# Mutating a helical minibinder against a RelE/ParE family toxin

The target is a type II toxin-antitoxin system RelE/ParE family toxin from Planctomycetota: MSLPVVLGPRAQADLRDAFTWYEQQQAGLGRRCLADIGVTFRHIGLFPQGYQQVEGDVRAAPTHRFPYRVYYRLLANEVYVLGVLPDRTDPRHHQRRLARD

The starting binder has 66 residues: MKLSFEEQLESYKKEIEKMYEKGAKLEEVDPVLNAIEKFAEEQKDNQERGNEVLQFILSVIEEFEQ

Backbone model:
């Protein structure tokens, strides 16, 4: 009944980065972050049209416990995840902006 | 002497299956999940393999959280 969720290359890097960063903060926190993202993936697979389009055919679904948004495209037979990006208030997002200038 | 990608992934799958059969809690699985994530990082230049390992990690977390 649910569509399969497929991770694009940016989304894969985003998941590894999220896991690594949270695990460095506290043992087990990376797992909890990925659990939250995984629940969001499952909800998208069950209700792929249930989240708002944010640009063209790209939709965004917020995670519940961690400050992320899942950006995805709904294809004929799958949900294609384009990225899993932190919210603008996430320390990683803030830190990245400072490091680049 | 080095395991192939498929052999190494299968080894992790068997380890996780044994832990599940013994009633291990998710916290007891955490060290293995950390190792599997490092394995995923090792696949960063092979997108198909990376996707496969990350999907496995997600499935393990879901399975143990029931």
């Amino acid at each position: 009944m649910s569509l399969p969720v497929v991770l694009g290359p940016r989304a894969q890097a985003d998941l590894r980065d999220a896991f690594t960063w949270y695990e460095q903060q506290q043992a087990g926190l990376g797992r909890r972050c990925l659990a939250d993202i995984g629940v969001t993936f499952r909800h998208i697979g069950l209700f792929p049209q249930g989240y708002q389009q944010v640009e063209g055919d790209v939709r965004a679904a917020p995670t519940h416990r961690f400050p992320y948004r899942v950006y995805y495209r709904l294809l004929a037979n799958e949900v294609y995840v384009l990225g899993v990006l932190p919210d603008r208030t996430d320390p990683r997002h803030h830190q990245r902006r400072l490091a680049r200038d | 002497m080095k395991l192939s990608f498929e052999e190494q992934l299968e080894s992790y799958k068997k380890e996780i299956e044994k832990m599940y059969e013994k009633g291990a809690k998710l916290e007891e699985v955490d060290p293995v999940l950390n190792a599997i994530e490092k394995f995923a990082e090792e696949q960063k230049d092979n997108q198909e393999r990376g996707n496969e390992v990350l999907q496995f990690i997600l499935s393990v977390i879901e399975e143990f959280e029931q």

The binder meets the target through its second and third helices. Helix 2 lies against the target's Phe19, Glu23 and Arg31. Helix 3 runs from the target's Pro9 and Gln12, past the strand holding Val5 to Leu7, to a helical surface that includes Leu34, Ala35, Phe41 and Arg42.

All structures here are computed, and every effect on binding is a prediction that no experiment has checked. Each mutant is built from and compared with the best sequence so far, the working design. Mutations always refer to the binder.

1. E62Q/E65L changes binder Glu62, which forms a salt bridge with target Arg42, and Glu65, which grazes target Ala35. The predicted effect is strongly negative, and the mutant cannot be placed reliably on the target. Glutamine lacks the charge to pair with Arg42, a plausible cause, though the two mutations cannot be separated.

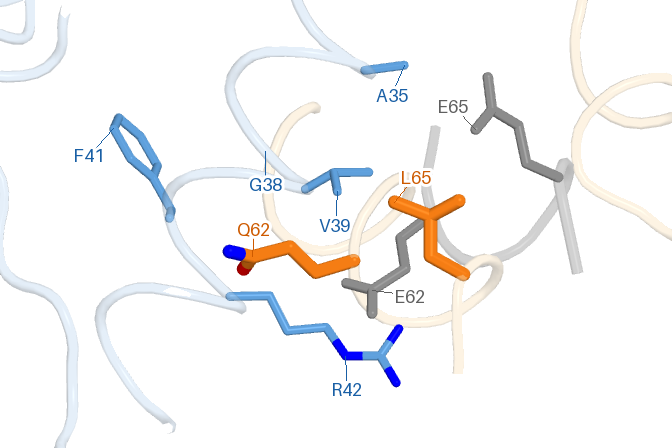
E62Q/E65L near target Ala35, Phe41 and Arg42, with old side chains in gray, new ones in orange and target residues in blue. The close-ups each come from a single predicted structure, whose polar contacts are dashed; the text counts only contacts that most of the models share.

2. Q47H replaces binder Gln47, which rests against target Pro9 and hydrogen-bonds through its own backbone to target Gln12. Predicted binding is reduced. Histidine keeps both interactions, so the contacts leave the decline unexplained.

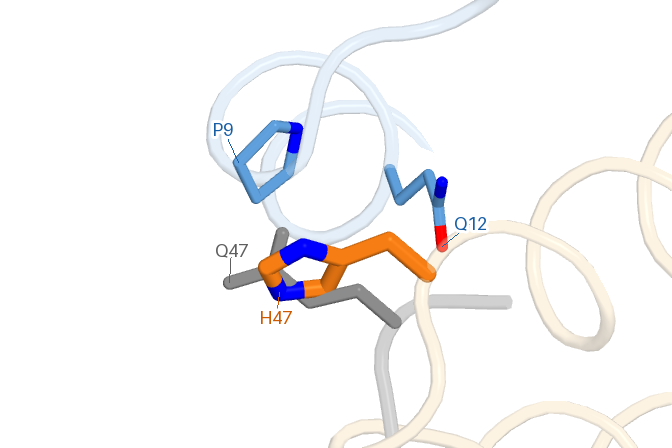
Q47H beside target Pro9 and Gln12.

3. E41D shortens binder Glu41, which only brushes target Arg16. Predicted binding is essentially unchanged, and the starting sequence remains the working design. Aspartate does settle against Arg16 in a salt bridge, but an exposed ion pair may gain little over interactions with water.

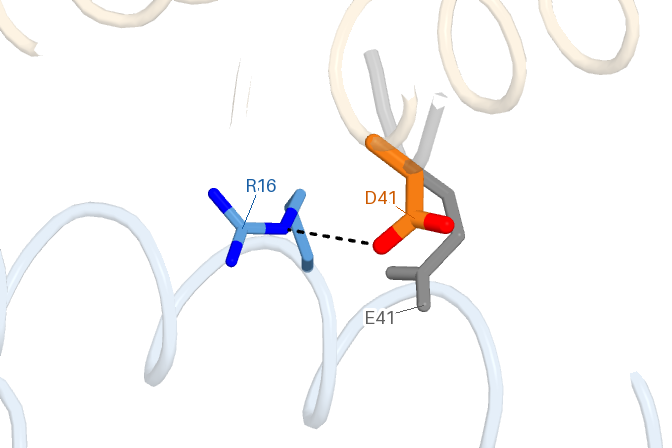
E41D beside target Arg16.

4. L26A/E65K trims binder Leu26, which leans on target Arg31, and reverses the charge of Glu65, near target Ala35. The mutant underperforms badly in silico, with no dependable bound arrangement. Alanine may leave the hydrocarbon stem of Arg31 uncovered, or lysine may be repelled by the target's arginines. Either could be responsible.

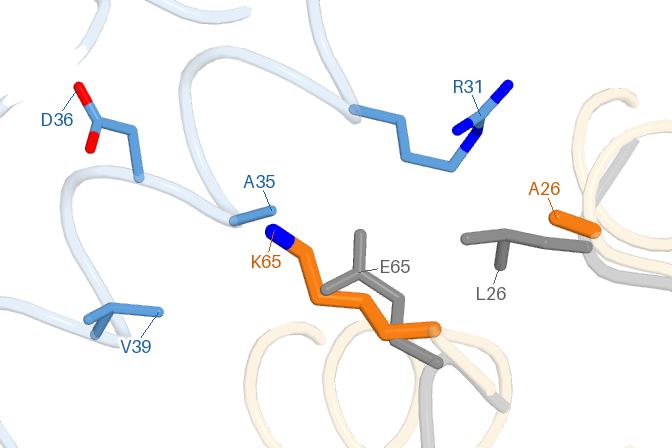
L26A/E65K overlaid on the earlier design's pose, near target Arg31, Ala35, Asp36 and Val39.

5. D30P replaces binder Asp30, which sits against target Arg31 and forms a salt bridge with it. The predicted effect is negative. Proline makes only a glancing contact with target Glu23, and binder Asn51 loses its backbone hydrogen bond to target Gln12. The missing ion pair probably matters, and proline may also distort the helix.

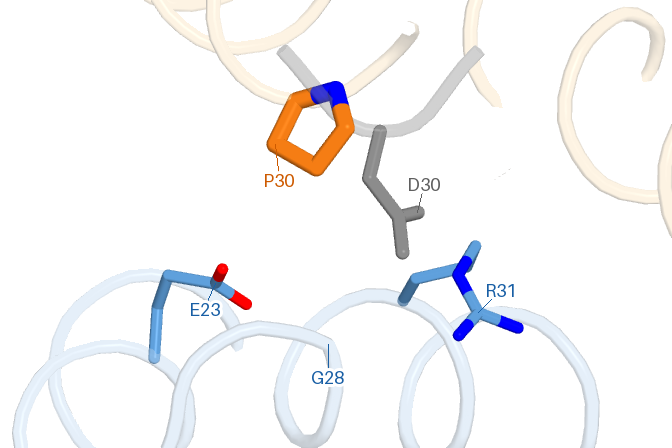
D30P near target Glu23, Gly28 and Arg31.

6. N34R puts a long, positive side chain in place of binder Asn34, which contacts target Glu23. Predicted binding is improved, and this mutant becomes the working design. Arginine forms a salt bridge with Glu23 and also lies against target Phe19. It likely suits the spot because it offers both a charged tip for the acid and surface for the aromatic ring.

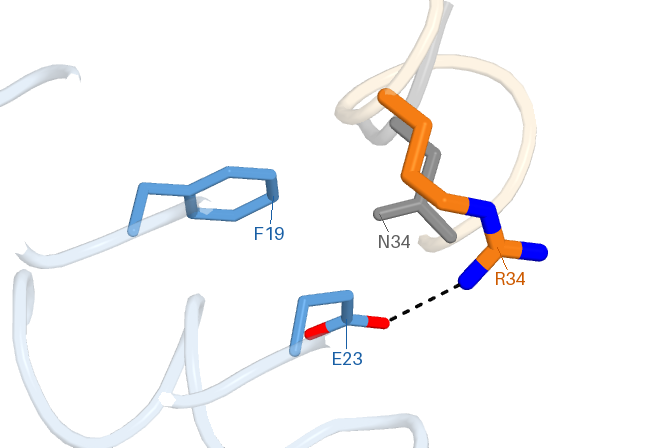
N34R beside target Phe19 and Glu23.

7. Q47N/Q55M alters two glutamines in helix 3. Binder Gln47 contacts target Pro9 and Gln12 and now also hydrogen-bonds to target Tyr80, while Gln55 hydrogen-bonds to the backbone of target Val5. Predicted binding is sharply reduced. Asn47 keeps the first two contacts but misses Tyr80, and Met55 trades its hydrogen bond for nonpolar contact with target Val5, Leu7 and Phe41. Helix 2 also loses packing at binder Leu26 and Arg34. The binder may have shifted, though neither mutation can be singled out.

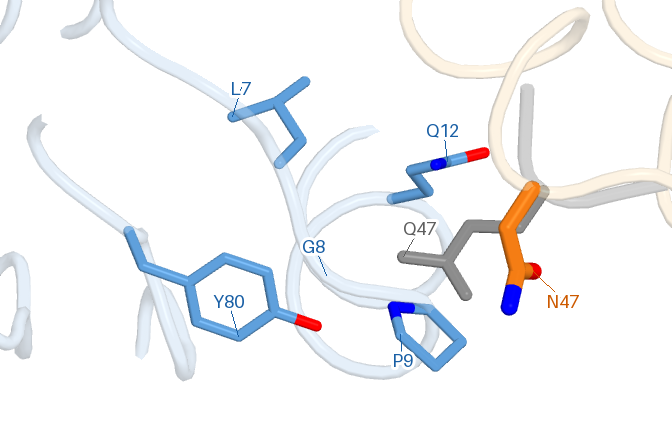
Q47N, one of the two mutations, near target Leu7, Pro9, Gln12 and Tyr80.

8. L33F enlarges binder Leu33, another neighbor of target Arg31. The predicted effect is large and negative. Phenylalanine still touches Arg31 and reaches target Phe19 as well, so lost contacts are not the explanation. The rigid ring may be too bulky for this space.

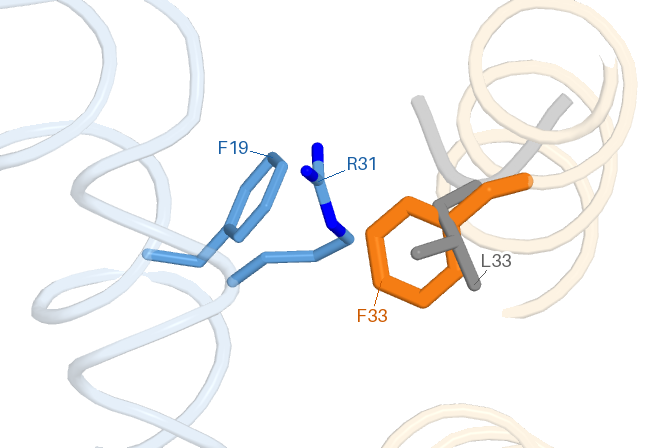
L33F beside target Phe19 and Arg31.

9. L54D puts an acid at binder Leu54, which nestles against target Leu7 and Gln12. The mutant falls far behind in silico, and its position on the target becomes uncertain. Aspartate probably fails to replace the nonpolar packing, and burying its charge would be costly.

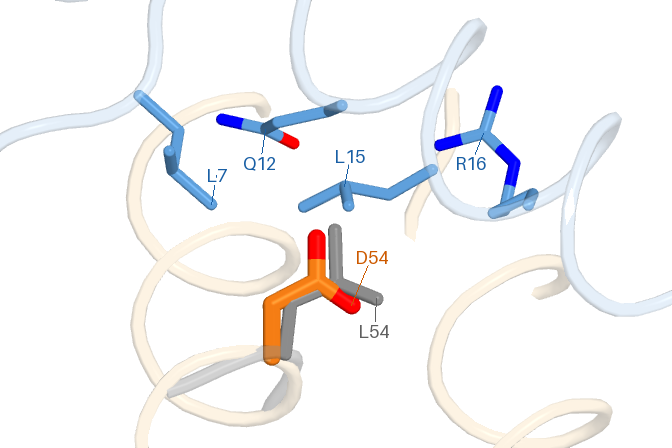
L54D overlaid on the earlier design's pose, near target Leu7, Gln12, Leu15 and Arg16.

10. D30E lengthens binder Asp30, the salt-bridge partner of target Arg31, by one carbon. Predicted binding is reduced. The salt bridge survives, but binder Leu33 loses touch with Arg31. Charge alone seems insufficient here, and the shorter acid may hold the arginine where its other neighbors can reach it.

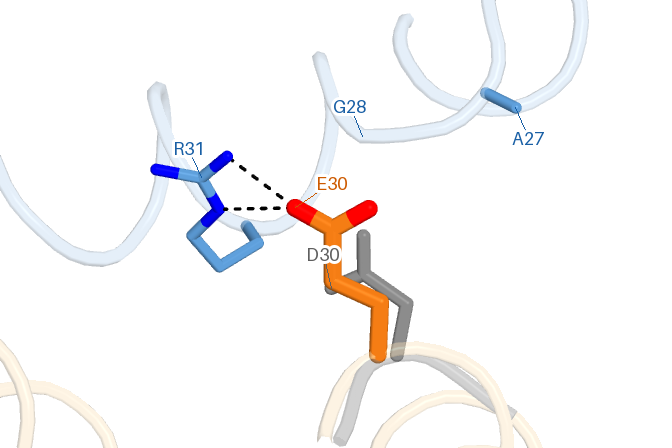
D30E near target Ala27, Gly28 and Arg31.

11. D30N/K44Y removes the charge that binder Asp30 presents to target Arg31 and replaces Lys44, a loop residue that skims target Arg16. The predicted effect is strongly negative. Asn30 hydrogen-bonds to target Glu23 and Arg31 but makes no salt bridge, while Tyr44 finds no lasting partner on the target. A preference for aspartate would fit all three substitutions at position 30, although the tyrosine may contribute here.

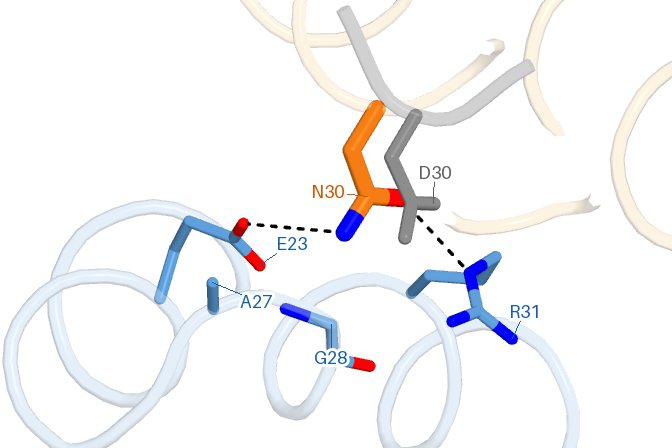
D30N, one of the two mutations, near target Glu23, Ala27, Gly28 and Arg31.

12. L58Q swaps in a polar side chain for binder Leu58, which fits against target Leu34 and Phe41. Predicted binding is greatly reduced, and no convincing complex emerges. This hydrophobic patch probably offers too few hydrogen-bond partners to compensate an amide for leaving water.

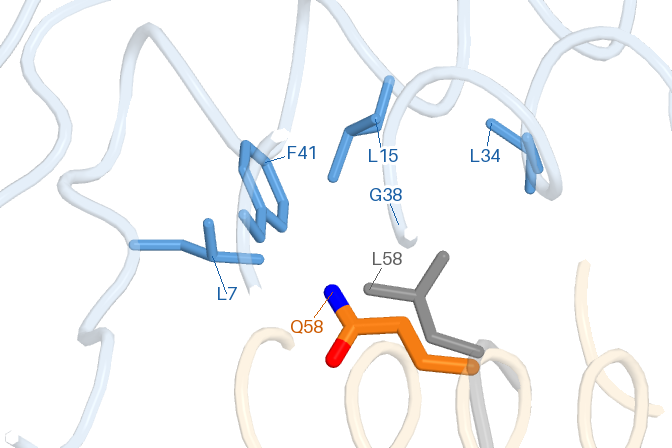
L58Q overlaid on the earlier design's pose, near target Leu7, Leu15, Leu34 and Phe41.

13. L26I/Q47P changes binder Leu26, next to target Arg31, and Gln47, which contacts target Pro9, Gln12 and Tyr80. The mutant outperforms the working design in silico, so both mutations carry forward alongside N34R. Ile26 keeps the Arg31 contact, while Pro47 retains only the backbone hydrogen bond to Gln12. The contacts do not account for the gain. Proline often suits the first turn of a helix and might steady helix 3, but the credit belongs to the pair.

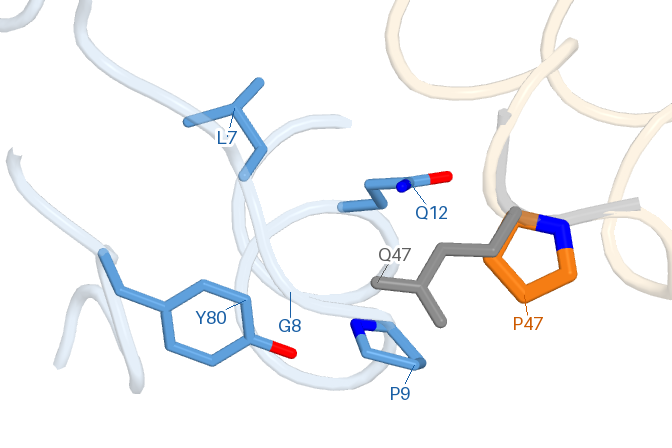
Q47P, one of the two mutations, near target Leu7, Pro9, Gln12 and Tyr80.

14. E28D shortens binder Glu28, which has no consistent contact with the target. Predicted binding is about the same, and the mutation is not kept. Asp28 also stays clear of the target, which probably explains the tolerance. Elsewhere, binder Glu65 gains a salt bridge with target Arg31, to no evident benefit.

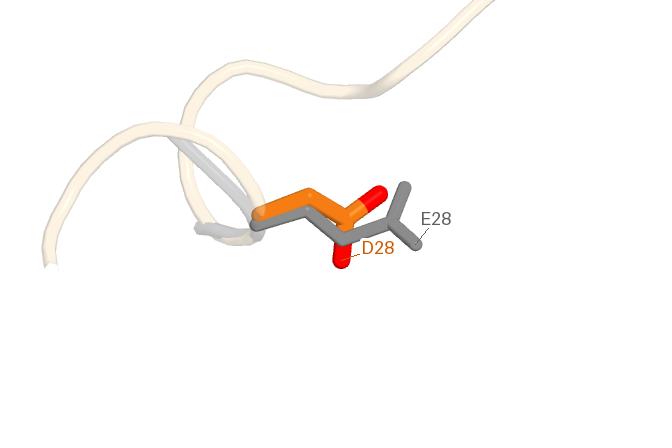
E28D, with no target residue close enough to be drawn.

15. Y20K/E41D changes binder Tyr20, in helix 1 away from the interface, and Glu41, at the fringe of target Arg16. The predicted effect is neutral, leaving the working design as it is. Lys20 makes no persistent target contact, and Asp41 again pairs with Arg16. As in mutant 3, that salt bridge seems to add little.

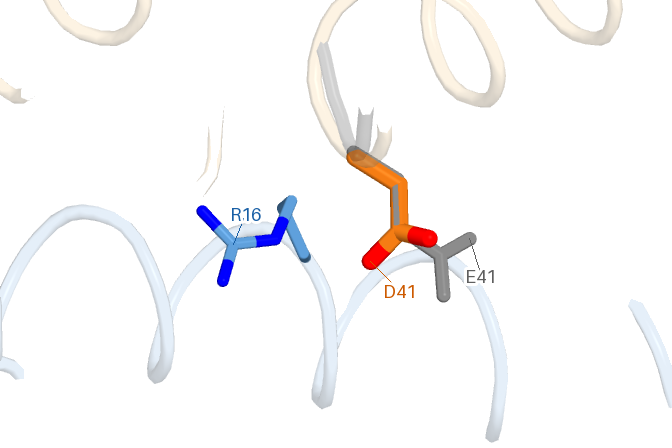
E41D, one of the two mutations, beside target Arg16.

16. E37R/E41Q removes two acids from helix 2: binder Glu37, which lies on target Phe19, and Glu41, lightly touching target Arg16. This mutant underperforms in silico. Arg37 keeps the Phe19 contact, Gln41 rests on Arg16, and binder Asn51 and Glu65 gain contacts with target Val6 and Arg31, respectively. However, binder Leu33 loses its packing with target Arg31, as does binder Arg34 with target Phe19 and Glu23. A second arginine one turn away may displace Arg34, though neither mutation is tested alone.

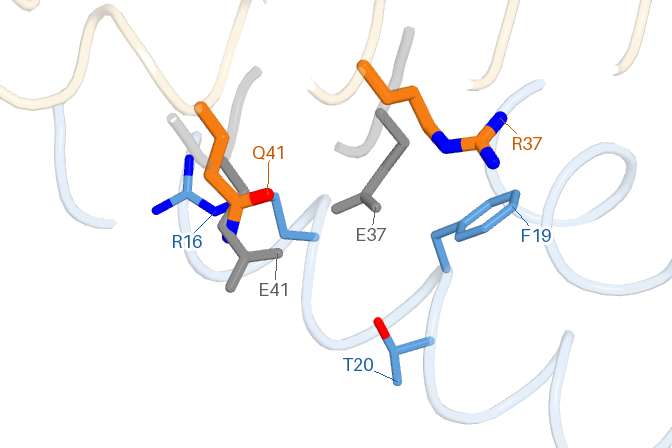
E37R/E41Q near target Arg16, Phe19 and Thr20.

17. N51Q extends binder Asn51, which hydrogen-bonds to the backbone of target Leu7 and, through its own backbone, to target Gln12. Predicted binding is effectively unchanged, so asparagine stays. Glutamine preserves both bonds and adds contact with target Val6 and Leu7, but binder Leu54 loses its contact with Leu7. The gain and loss may cancel.

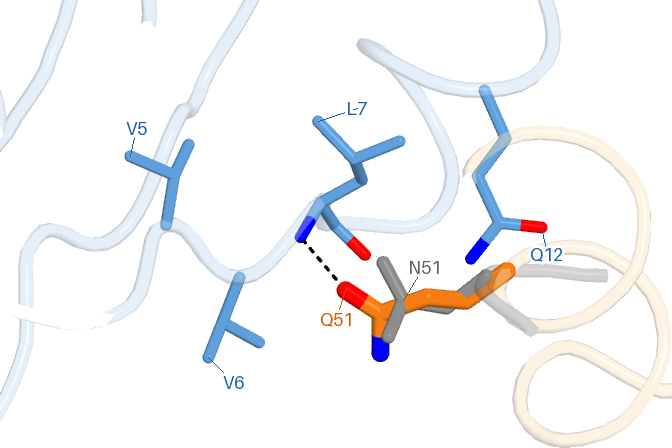
N51Q near target Val5, Val6, Leu7 and Gln12.

The best design overall is mutant 13, which carries L26I/N34R/Q47P. Its predicted binding is much improved over the start, and its interface is modeled with confidence.

The final sequence is: MKLSFEEQLESYKKEIEKMYEKGAKIEEVDPVLRAIEKFAEEQKDNPERGNEVLQFILSVIEEFEQ

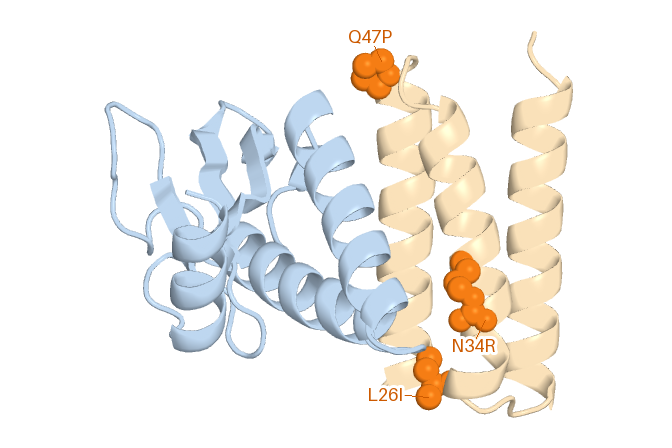
The final complex, with the target in pale blue, the binder in pale orange and the side chains that differ from the start as orange spheres.

On helix 3, the predictions favor a nonpolar center, with binder Leu54 against target Leu7 and Gln12, and Leu58 against target Leu34 and Phe41. Binder Ile61, never mutated, extends it to target Arg31, Leu34 and Ala35. Polar contacts flank this center. Binder Asn51, or equally glutamine, and Gln55 hydrogen-bond to the target's strand, and Glu62 pairs with target Arg42. The cases for Gln55 and Glu62 rest on double mutants, as does the case for Pro47, which comes paired with Ile26.

On helix 2, they favor surrounding target Arg31 with a short acid at binder position 30 and aliphatic side chains at 26 and 33. Arginine at binder position 34, bridging target Phe19 and Glu23, is the only single mutation predicted to help. Binder positions 20, 28 and 41 tolerate the changes K20, D28 and D41 without apparent gain.

The predictions argue against charge at binder position 54, an amide at 58, an aromatic ring at 33, histidine at 47, and lengthening or neutralizing Asp30. They also favor preserving the existing fit over simply adding contacts, since several mutants touch new target residues and fare no better.